The target was a LexA family protein from Lactiplantibacillus, possibly a single domain of it.

Target sequence: MKAKRNHEMRDTIFRAWYEYYQASGIGPSYKELMVLTEIGSTSTIHRYINMLAEAGLIRYQPGKPRTVTMTTAGREYLEGMVIHD

Starting antibody Fv, with heavy (HC) and light (LC) chains each numbered sequentially: VH: DVQLQESGPSLVKPSQTLSLTCSVTGDSITYIFWSWIRKFPGNRLEYMGFVTLLGKAYYNPSLKSRISITRDTSKNQYYLDLNSVTTEDTATYYCANANLRYWGQGTLVTVSA VL: DIVLTQSPATLSVTPGNSVSLSCRASQSISSNLHWYQQKSHESPRLLIKYASTLESGIPSRFSGSGSGTDFTLSINSVETEDFGMYFCQQNQDDIYTFGGGTKLEIK

Here is the predicted structure of the unmutated complex.
């Protein structure tokens, strides 16, 4: 059985990013993501953002949180999560 | 760690379909998307397309309707079919993960009569 | 189509010297530019992601810079294992493109 991984938290952050972006037209800062997800540090947020980029779901400039953009694969992945919720 | 391995024929005749398999170990193919890339003689790389976690495929427009990328999640494998090949399709074919960090070893496919 | 133009096509260098390789994009790609090394009979190896972030396990003599359209890969004090092909790749679009490559060879 494949062990449950940090994908749940990665995905929670991705959904929070998307909902903020949909509501505001710009992406949240890492501090705003901390509040939205109740994660205690920006370094943890940055690690998950990097995991999203390594998975091909987003693009971003490291160190510049409002540069995150969603790939086509990222949109498909988020839509898959909605279907299965 | 993630490992990828291409397999399939090394010689294909013109007008036939080139079919390759990528076997993935160390992670499930259902969590991210997966890519096919080829390298022509002369060192030109071409990104061919990818398949998503939902099984939907996206293709380089240069390949139009000749290409199909599919997967079998029970075997943790994904596939390339390239129809109606010509000698211009002679290349080394690679499978890779979404951000092209992990690559297979590559397989040379020669198209000749 | 985002075209990546690499120069020079071939670069001859004596080990110990430093070099810079250029990649220019036909339109702005922000920092969505990545560098790969490919040695003979090997698969490409990621060196630099997002223009300037060194991949884990890559020697610190490699570095990357640039944004927008002009990008540079630098190798300080080239070692004999560094000879081979170098490619840039963009992920600004979902269908990636690669540069034509720079061959780094011994002088």
């Amino acid at each position: 059985m494949k062990a449950k991984r940090n994908h749940e938290m990665r995905d929670t952050i991705f959904r929070a990013w998307y909902e903020y972006y949909q509501a505001s037209g710009i992406g949240p800062s890492y501090k705003e993501l901390m509040v939205l997800t109740e994660i205690g540090s920006t370094s943890t947020i940055h690690r998950y953002i990097n995991m999203l980029a390594e998975a091909g779901l987003i693009r971003y400039q490291p160190g510049k949180p409002r540069t995150v953009t969603m790939t086509t694969a990222g949109r498909e992945y988020l839509e898959g999560m909605v279907i299965h919720d | 760690d993630v490992q990828l391995q291409e397999s399939g024929p090394s010689l294909v005749k013109p007008s036939q379909t080139l079919s390759l398999t990528c076997s993935v170990t160390g992670d499930s193919i259902t969590y991210i998307f997966w890519s096919w890339i080829r390298k022509f003689p002369g060192n030109r790389l071409e990104y061919m397309g990818f398949v998503t976690l939902l099984g939907k495929a996206y293709y380089n427009p240069s390949l139009k309707s000749r290409i199909s990328i599919t997967r079998d999640t029970s075997k943790n494998q994904y596939y390339l079919d390239l129809n109606s090949v010509t000698t211009e399709d002679t290349a080394t074919y690679y499978c890779a993960n979404a951000n092209l960090r992990y690559w297979g070893q590559g397989t040379l496919v020669t198209v000749s009569a | 189509d985002i075209v990546l133009t690499q120069s020079p096509a071939t670069l001859s260098v004596t080990p110990g010297n430093s070099v810079s390789l250029s990649c220019r994009a036909s339109q702005s790609i922000s920092s969505n530019l990545h560098w790969y090394q490919q040695k003979s009979h090997e698969s490409p190896r990621l060196l630099i992601k997002y223009a300037s972030t060194l991949e884990s396990g890559i020697p610190s003599r490699f570095s990357g810079s640039g944004s927008g359209t002009d990008f540079t890969l630098s190798i300080n004090s080239v070692e004999t294992e560094d000879f081979g092909m170098y490619f840039c790749q963009q992920n600004q679009d979902d269908i990636y493109t690669f540069g034509g490559g720079t061959k780094l060879e011994i002088k």

All structures and binding effects here are model predictions, and experiments might show something different.

The first trial combined HC A98Y with LC D94S. Put simply, the pair was predicted to make the binder stick less tightly. LC D94, in CDR-L3, had formed a salt bridge with target R59 and hydrogen bonds to target T72, including its backbone. Serine lacks the charge for that bridge. Meanwhile, a bulky tyrosine took the place of a CDR-H3 alanine that had only grazed target A55 and G56. The variant could not be placed reliably on the target, so either replacement might have been responsible. The starting design remained the incumbent, the best so far.

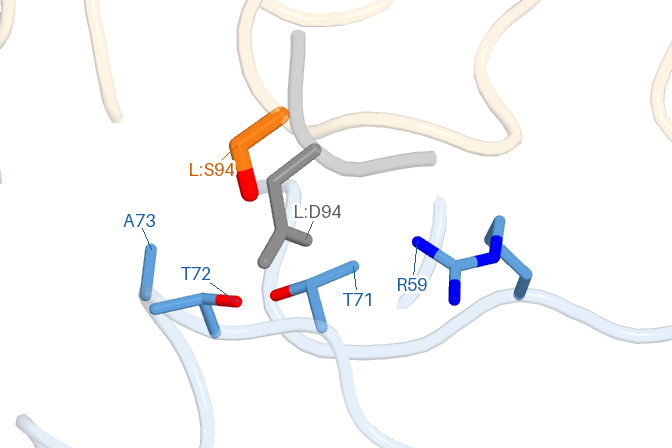
LC D94S with target R59, T71, T72 and A73, showing the old side chain in gray, the new one in orange and the target residues in blue. Each close-up shows one of several predicted models, with close polar atoms joined by dashes; the text goes by what most predictions agree on, which may be fewer bonds.

Upon HC S28R and LC Y50N in the second trial, the complex was predicted to form less readily. HC S28, in CDR-H1, had made no lasting contact, whereas the ring of LC Y50, in CDR-L2, had rested against target A53, Y60 and P62. A small, polar asparagine would cover that surface poorly, which is a plausible explanation, but the variant's position was too uncertain to check it. Neither replacement was kept.

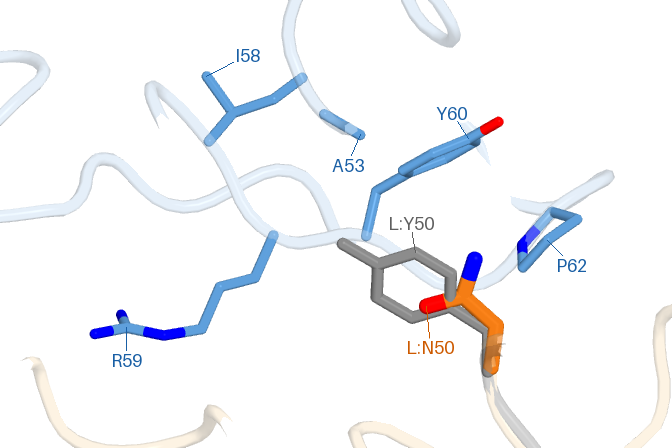
LC Y50N, laid onto the earlier design's pose, with target A53, I58, R59, Y60 and P62.

With HC G26S and LC Y50F in the third trial, the modelled binder gripped the target worse, and again no dependable pose emerged. Phenylalanine retained the ring, so ring loss could not account for this result. The tyrosine hydroxyl may have mattered, although it had no identified hydrogen bond to the target. Alternatively, HC G26, which lay outside the interface, may have given CDR-H1 useful backbone freedom. The incumbent stood.

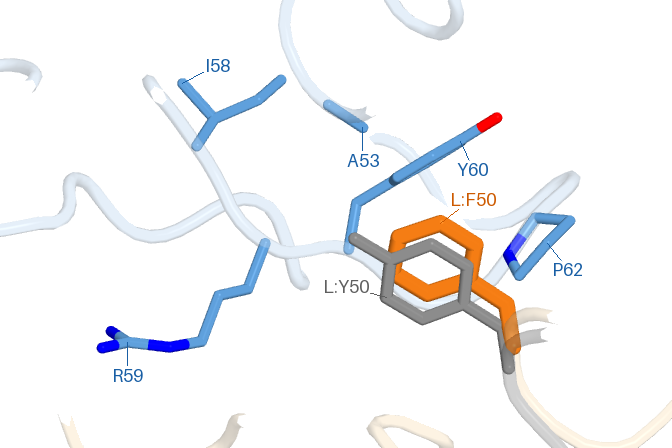
LC Y50F with target A53, I58, R59, Y60 and P62.

The fourth trial brought LC T53R and LC D93T. In short, they made the binder stick far more tightly in the prediction. The threonine at LC 53, in CDR-L2, had only brushed target P62; the longer arginine lay against that proline and hydrogen-bonded to its backbone. LC 93, in CDR-L3, was at the fringe of target R59 both before and after.

Elsewhere, the HC Y31 backbone gained a hydrogen bond to target R10, HC F33 formed a backbone-to-backbone bond with target A55, and HC T52 met target A73. LC S31 and LC N32 lost their packing against target Q61 and R59, respectively. The arginine's reach offered the clearest explanation, but the gain belonged to the pair, and both entered the new incumbent.

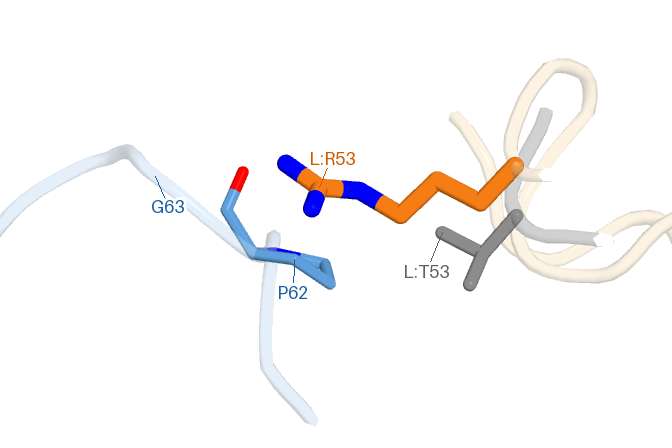
LC T53R with target P62 and G63.

Upon HC N99D, the sole replacement of the fifth trial, the computed complex formed more readily. In CDR-H3, the asparagine had lain against target E54, and the aspartate did the same while bringing a negative charge close to that glutamate. Like charges ordinarily repel, so these contacts did not explain the improvement. HC R101, which formed a salt bridge with target E54, may have softened the cost. The aspartate was carried forward.

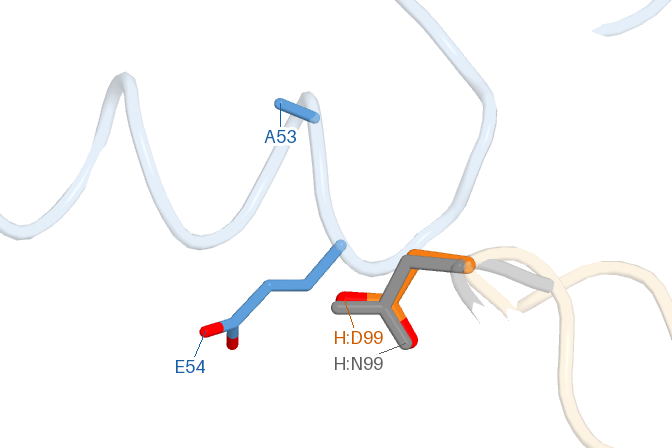
HC N99D with target A53 and E54.

With HC F33L and LC N32L in the sixth trial, the binder was predicted to grip better. Leucine at HC 33, in CDR-H1, preserved the backbone bond to target A55 and the contact with target G56, while giving up the phenylalanine's contact with target A73. In CDR-L1, LC N32 had merely skimmed target R59, Y60 and Q61, but leucine settled against R59, and LC S30 gained contact with target Q61. An arginine has a hydrocarbon stretch below its charged tip, which could make it a good partner for leucine. Both replacements joined the incumbent.

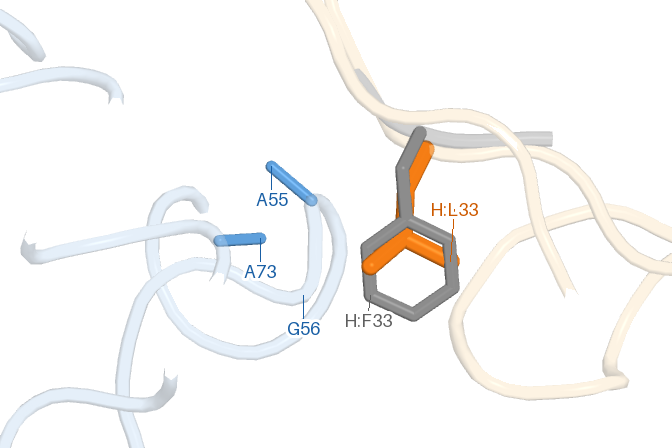
HC F33L with target A55, G56 and A73.

The seventh trial paired HC L53D with the reversal LC R53T. Put plainly, the predicted binding became far weaker. HC L53, in CDR-H2, had nestled against target L57 and Y77, a hydrophobic patch where a charged aspartate would be costly to bury, and the aspartate held no contact there. The threonine likewise let go of target P62. Despite a few new contacts, the backbone bonds from HC Y31 to target R10 and from HC L33 to target A55 disappeared too. The pair was dropped.

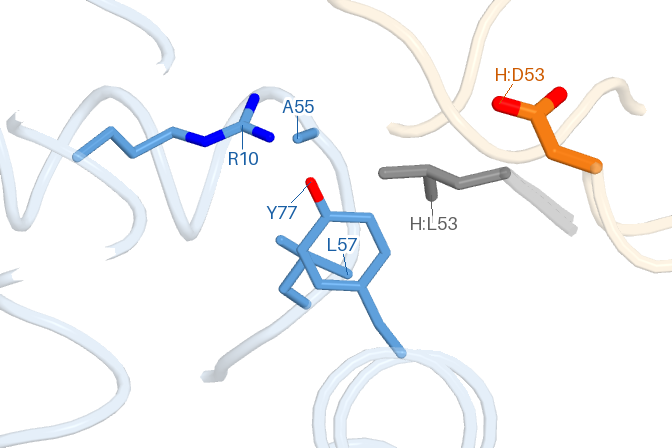
HC L53D with target R10, A55, L57 and Y77.

Upon HC Y58F and LC D94Y in the eighth trial, the complex was expected to form far less readily. HC Y58, in CDR-H2, had leaned on target T72 and hydrogen-bonded to target E76, a bond for which phenylalanine has no hydroxyl. Tyrosine at LC 94 removed the charge that had paired with target R59. Two neighboring polar attachments were thus altered together, and the variant had no trustworthy pose from which to apportion the loss. The incumbent was unchanged.

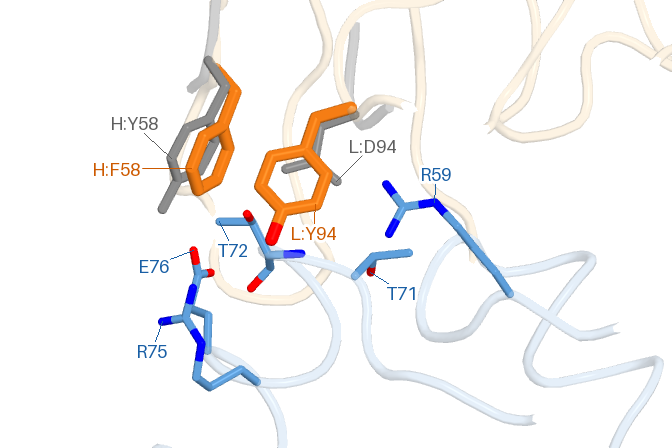
LC D94Y and HC Y58F, laid onto the earlier design's pose, with target R59, T71, T72, R75 and E76.

With HC Y31I alone in the ninth trial, the predicted grip was worse. This CDR-H1 tyrosine had lain against target H7 while its backbone bonded to target R10. Isoleucine maintained neither contact. HC I32 picked up target L57 and Y77, but HC L53 lost target L57 and HC L33 lost its backbone bond to target A55. The ring against the histidine probably helped seat the whole loop, which would explain how a side-chain change cost backbone bonds. Tyrosine stayed.

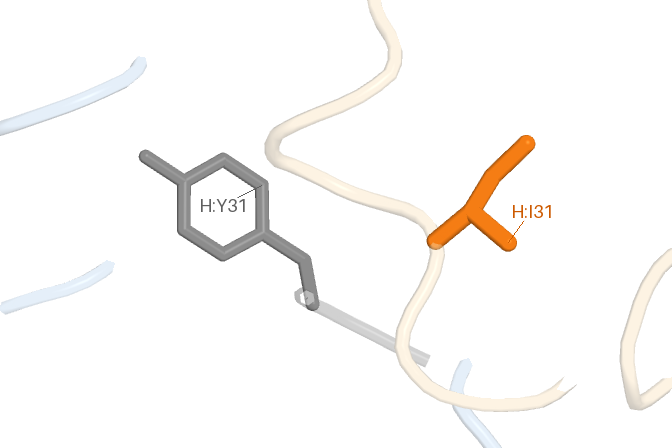
HC Y31I, with the old binder laid onto the new pose and no target residue close enough to be drawn.

The tenth trial combined HC L53D with LC Y50L. Simply stated, they made the modelled binder stick far less tightly. Leucine at LC 50 still touched target P62, as the tyrosine had, but the aspartate again left target L57 and Y77. HC I32 moved onto that patch, while HC Y31 and HC L33 lost the same hydrogen bonds as in the seventh trial. Seeing this pattern with two different partner replacements cast suspicion on the aspartate, though it was never tried alone. Neither change was retained.

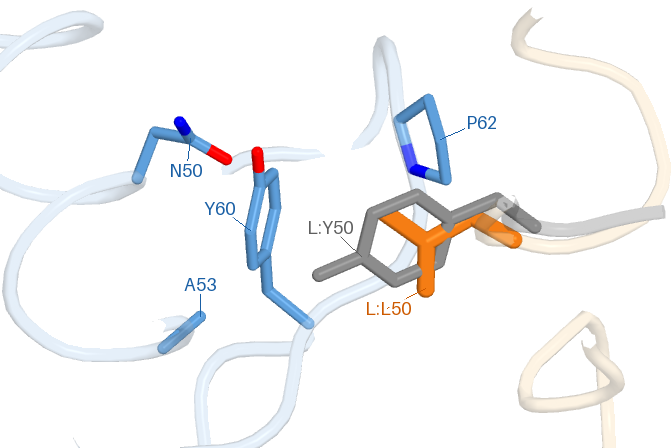
LC Y50L with target N50, A53, Y60 and P62.

Upon HC Y31F and the reversal HC L33F in the eleventh trial, the computed complex formed less readily. HC F31 kept the contacts with target H7 and R10, supporting the idea that a ring held this loop in place. HC F33 kept its predecessor's contacts and regained target A73. The contacts therefore gave no reason for the decline, which could have come from the missing hydroxyl, the larger residue at HC 33, or both. The incumbent held.

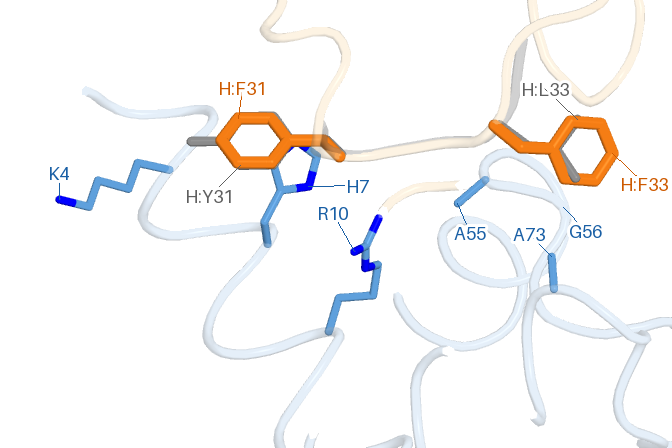
HC Y31F and HC L33F with target K4, H7, R10, A55, G56 and A73.

With HC Y31M and HC R101L in the twelfth trial, the binder was predicted to grip worse. Methionine, flexible and without a ring, fell away from target H7 and R10 as isoleucine had, and the HC L33 bond to target A55 went as well. In CDR-H3, leucine could not reproduce the salt bridge from HC R101 to target E54 and found no substitute contact. Either loss could have contributed, and both replacements were discarded.

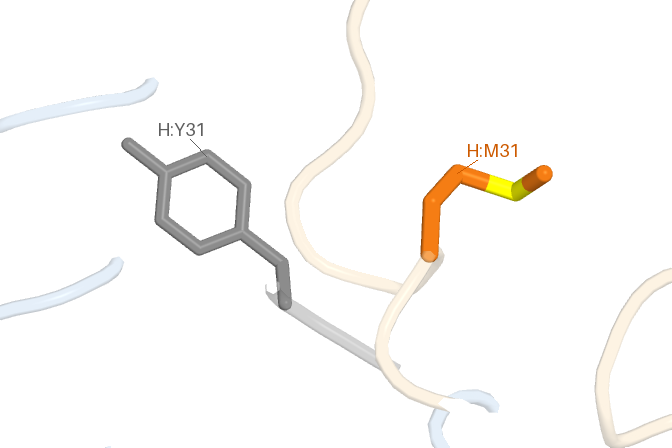
HC Y31M, with the old binder laid onto the new pose and no target residue close enough to be drawn.

The thirteenth trial introduced HC A98L and LC R53L. In brief, the binder's predicted hold became far weaker. HC A98 had fitted against target A55, whereas leucine met target G56 instead. HC I32 and HC L33 both lost their contacts with target A55, and HC Y31 its bond to target R10, suggesting that the extra bulk displaced CDR-H1. LC L53 still touched target P62 but lacked the arginine's length and charge. The two effects could not be separated, and the incumbent remained.

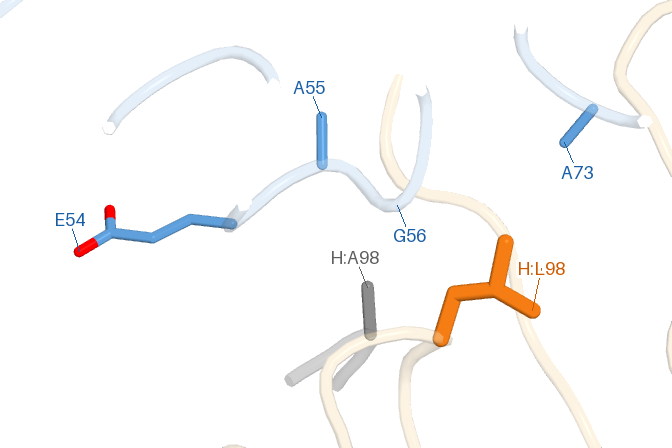
HC A98L with target E54, A55, G56 and A73.

Upon HC Y58T and LC D94L in the fourteenth trial, the modelled complex formed far less readily, with no reliable placement of the binder. Threonine has a hydroxyl but was probably too short to reach target E76 as the tyrosine had. Leucine resembles aspartate in shape, yet its side chain can form neither a salt bridge to target R59 nor hydrogen bonds to target T72. Neither was adopted.

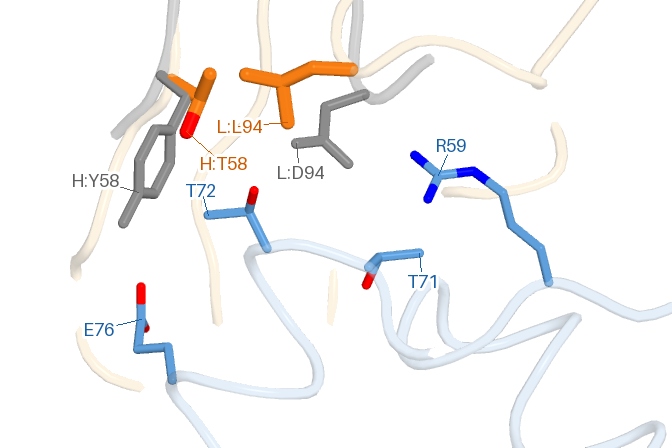
LC D94L and HC Y58T, laid onto the earlier design's pose, with target R59, T71, T72 and E76.

With HC L53P and LC S30Y in the fifteenth trial, the predicted grip was about the same. Proline, unlike aspartate, stayed against target L57 and Y77, consistent with that patch accepting more than one nonpolar shape. The CDR-L1 tyrosine touched target Q61 as the serine had, and HC L54 lost contact with target Y77. Without a clear gain, the incumbent was kept.

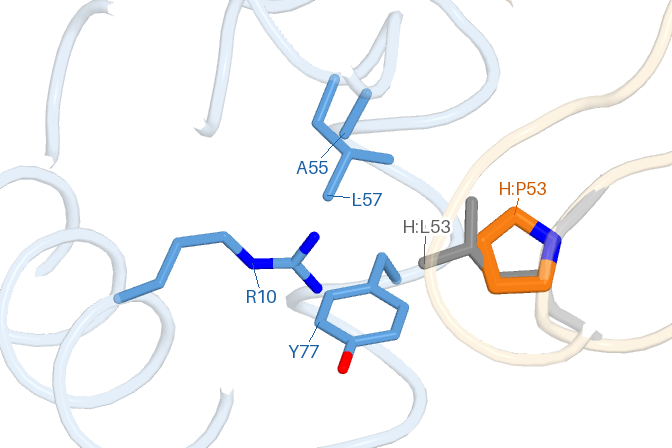
HC L53P with target R10, A55, L57 and Y77.

The sixteenth trial made LC D94Y on its own. Put simply, it was predicted to make the binder stick far less tightly, and the pose became indeterminate. Since HC Y58 was intact, this replacement alone was enough for a large loss. Serine, leucine and tyrosine at LC 94 had all appeared in poorer designs, pointing to the value of a compact carboxylate that could serve target R59 and T72 at once. The aspartate stayed.

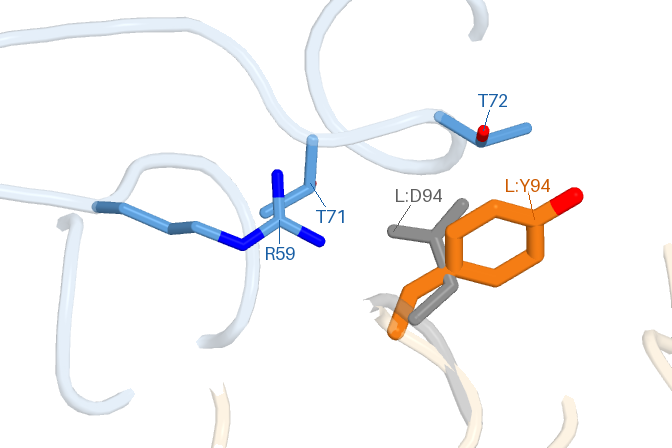
LC D94Y, laid onto the earlier design's pose, with target R59, T71 and T72.

The best design overall came from the sixth trial and carried HC F33L, HC N99D, LC N32L, LC T53R and LC D93T. It was predicted to bind far better than the start, with a confidently modelled interface.

Final design: VH: DVQLQESGPSLVKPSQTLSLTCSVTGDSITYILWSWIRKFPGNRLEYMGFVTLLGKAYYNPSLKSRISITRDTSKNQYYLDLNSVTTEDTATYYCANADLRYWGQGTLVTVSA VL: DIVLTQSPATLSVTPGNSVSLSCRASQSISSLLHWYQQKSHESPRLLIKYASRLESGIPSRFSGSGSGTDFTLSINSVETEDFGMYFCQQNQTDIYTFGGGTKLEIK

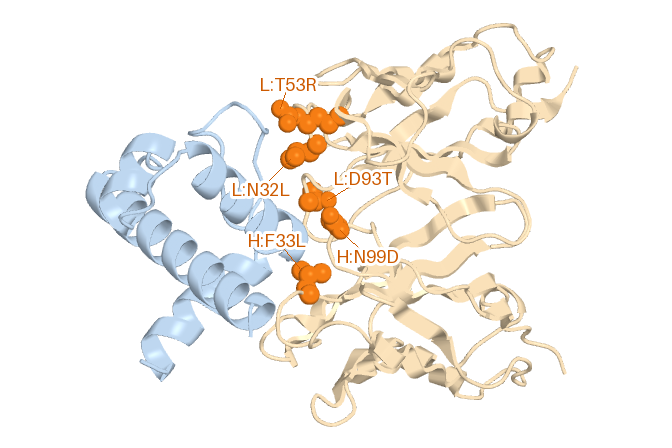
The whole final complex, with the target in pale blue, the binder in pale orange and the side chains that differ from the start as orange spheres.

For this target, the predictions favored an aspartate at LC 94 facing target R59 and T72, and a tyrosine at HC 31 against target H7, with CDR-H1 backbone bonds to target R10 and A55. Both positions were supported by single replacements, as was aspartate at HC 99, whose benefit beside target E54 remained unexplained.

On the weaker evidence of paired replacements, they favored a nonpolar HC 53 against target L57 and Y77, a small HC 98 beside target A55, and leucines at HC 33 and LC 32 against target G56 and R59, respectively. They also favored tyrosine at LC 50 and arginine at LC 53 around target P62, tyrosine at HC 58 for target T72 and E76, and arginine at HC 101 for target E54. The changes to avoid, by these predictions, were removing the carboxylate at LC 94, losing the ring at HC 31, placing an acid at HC 53 and adding bulk at HC 98.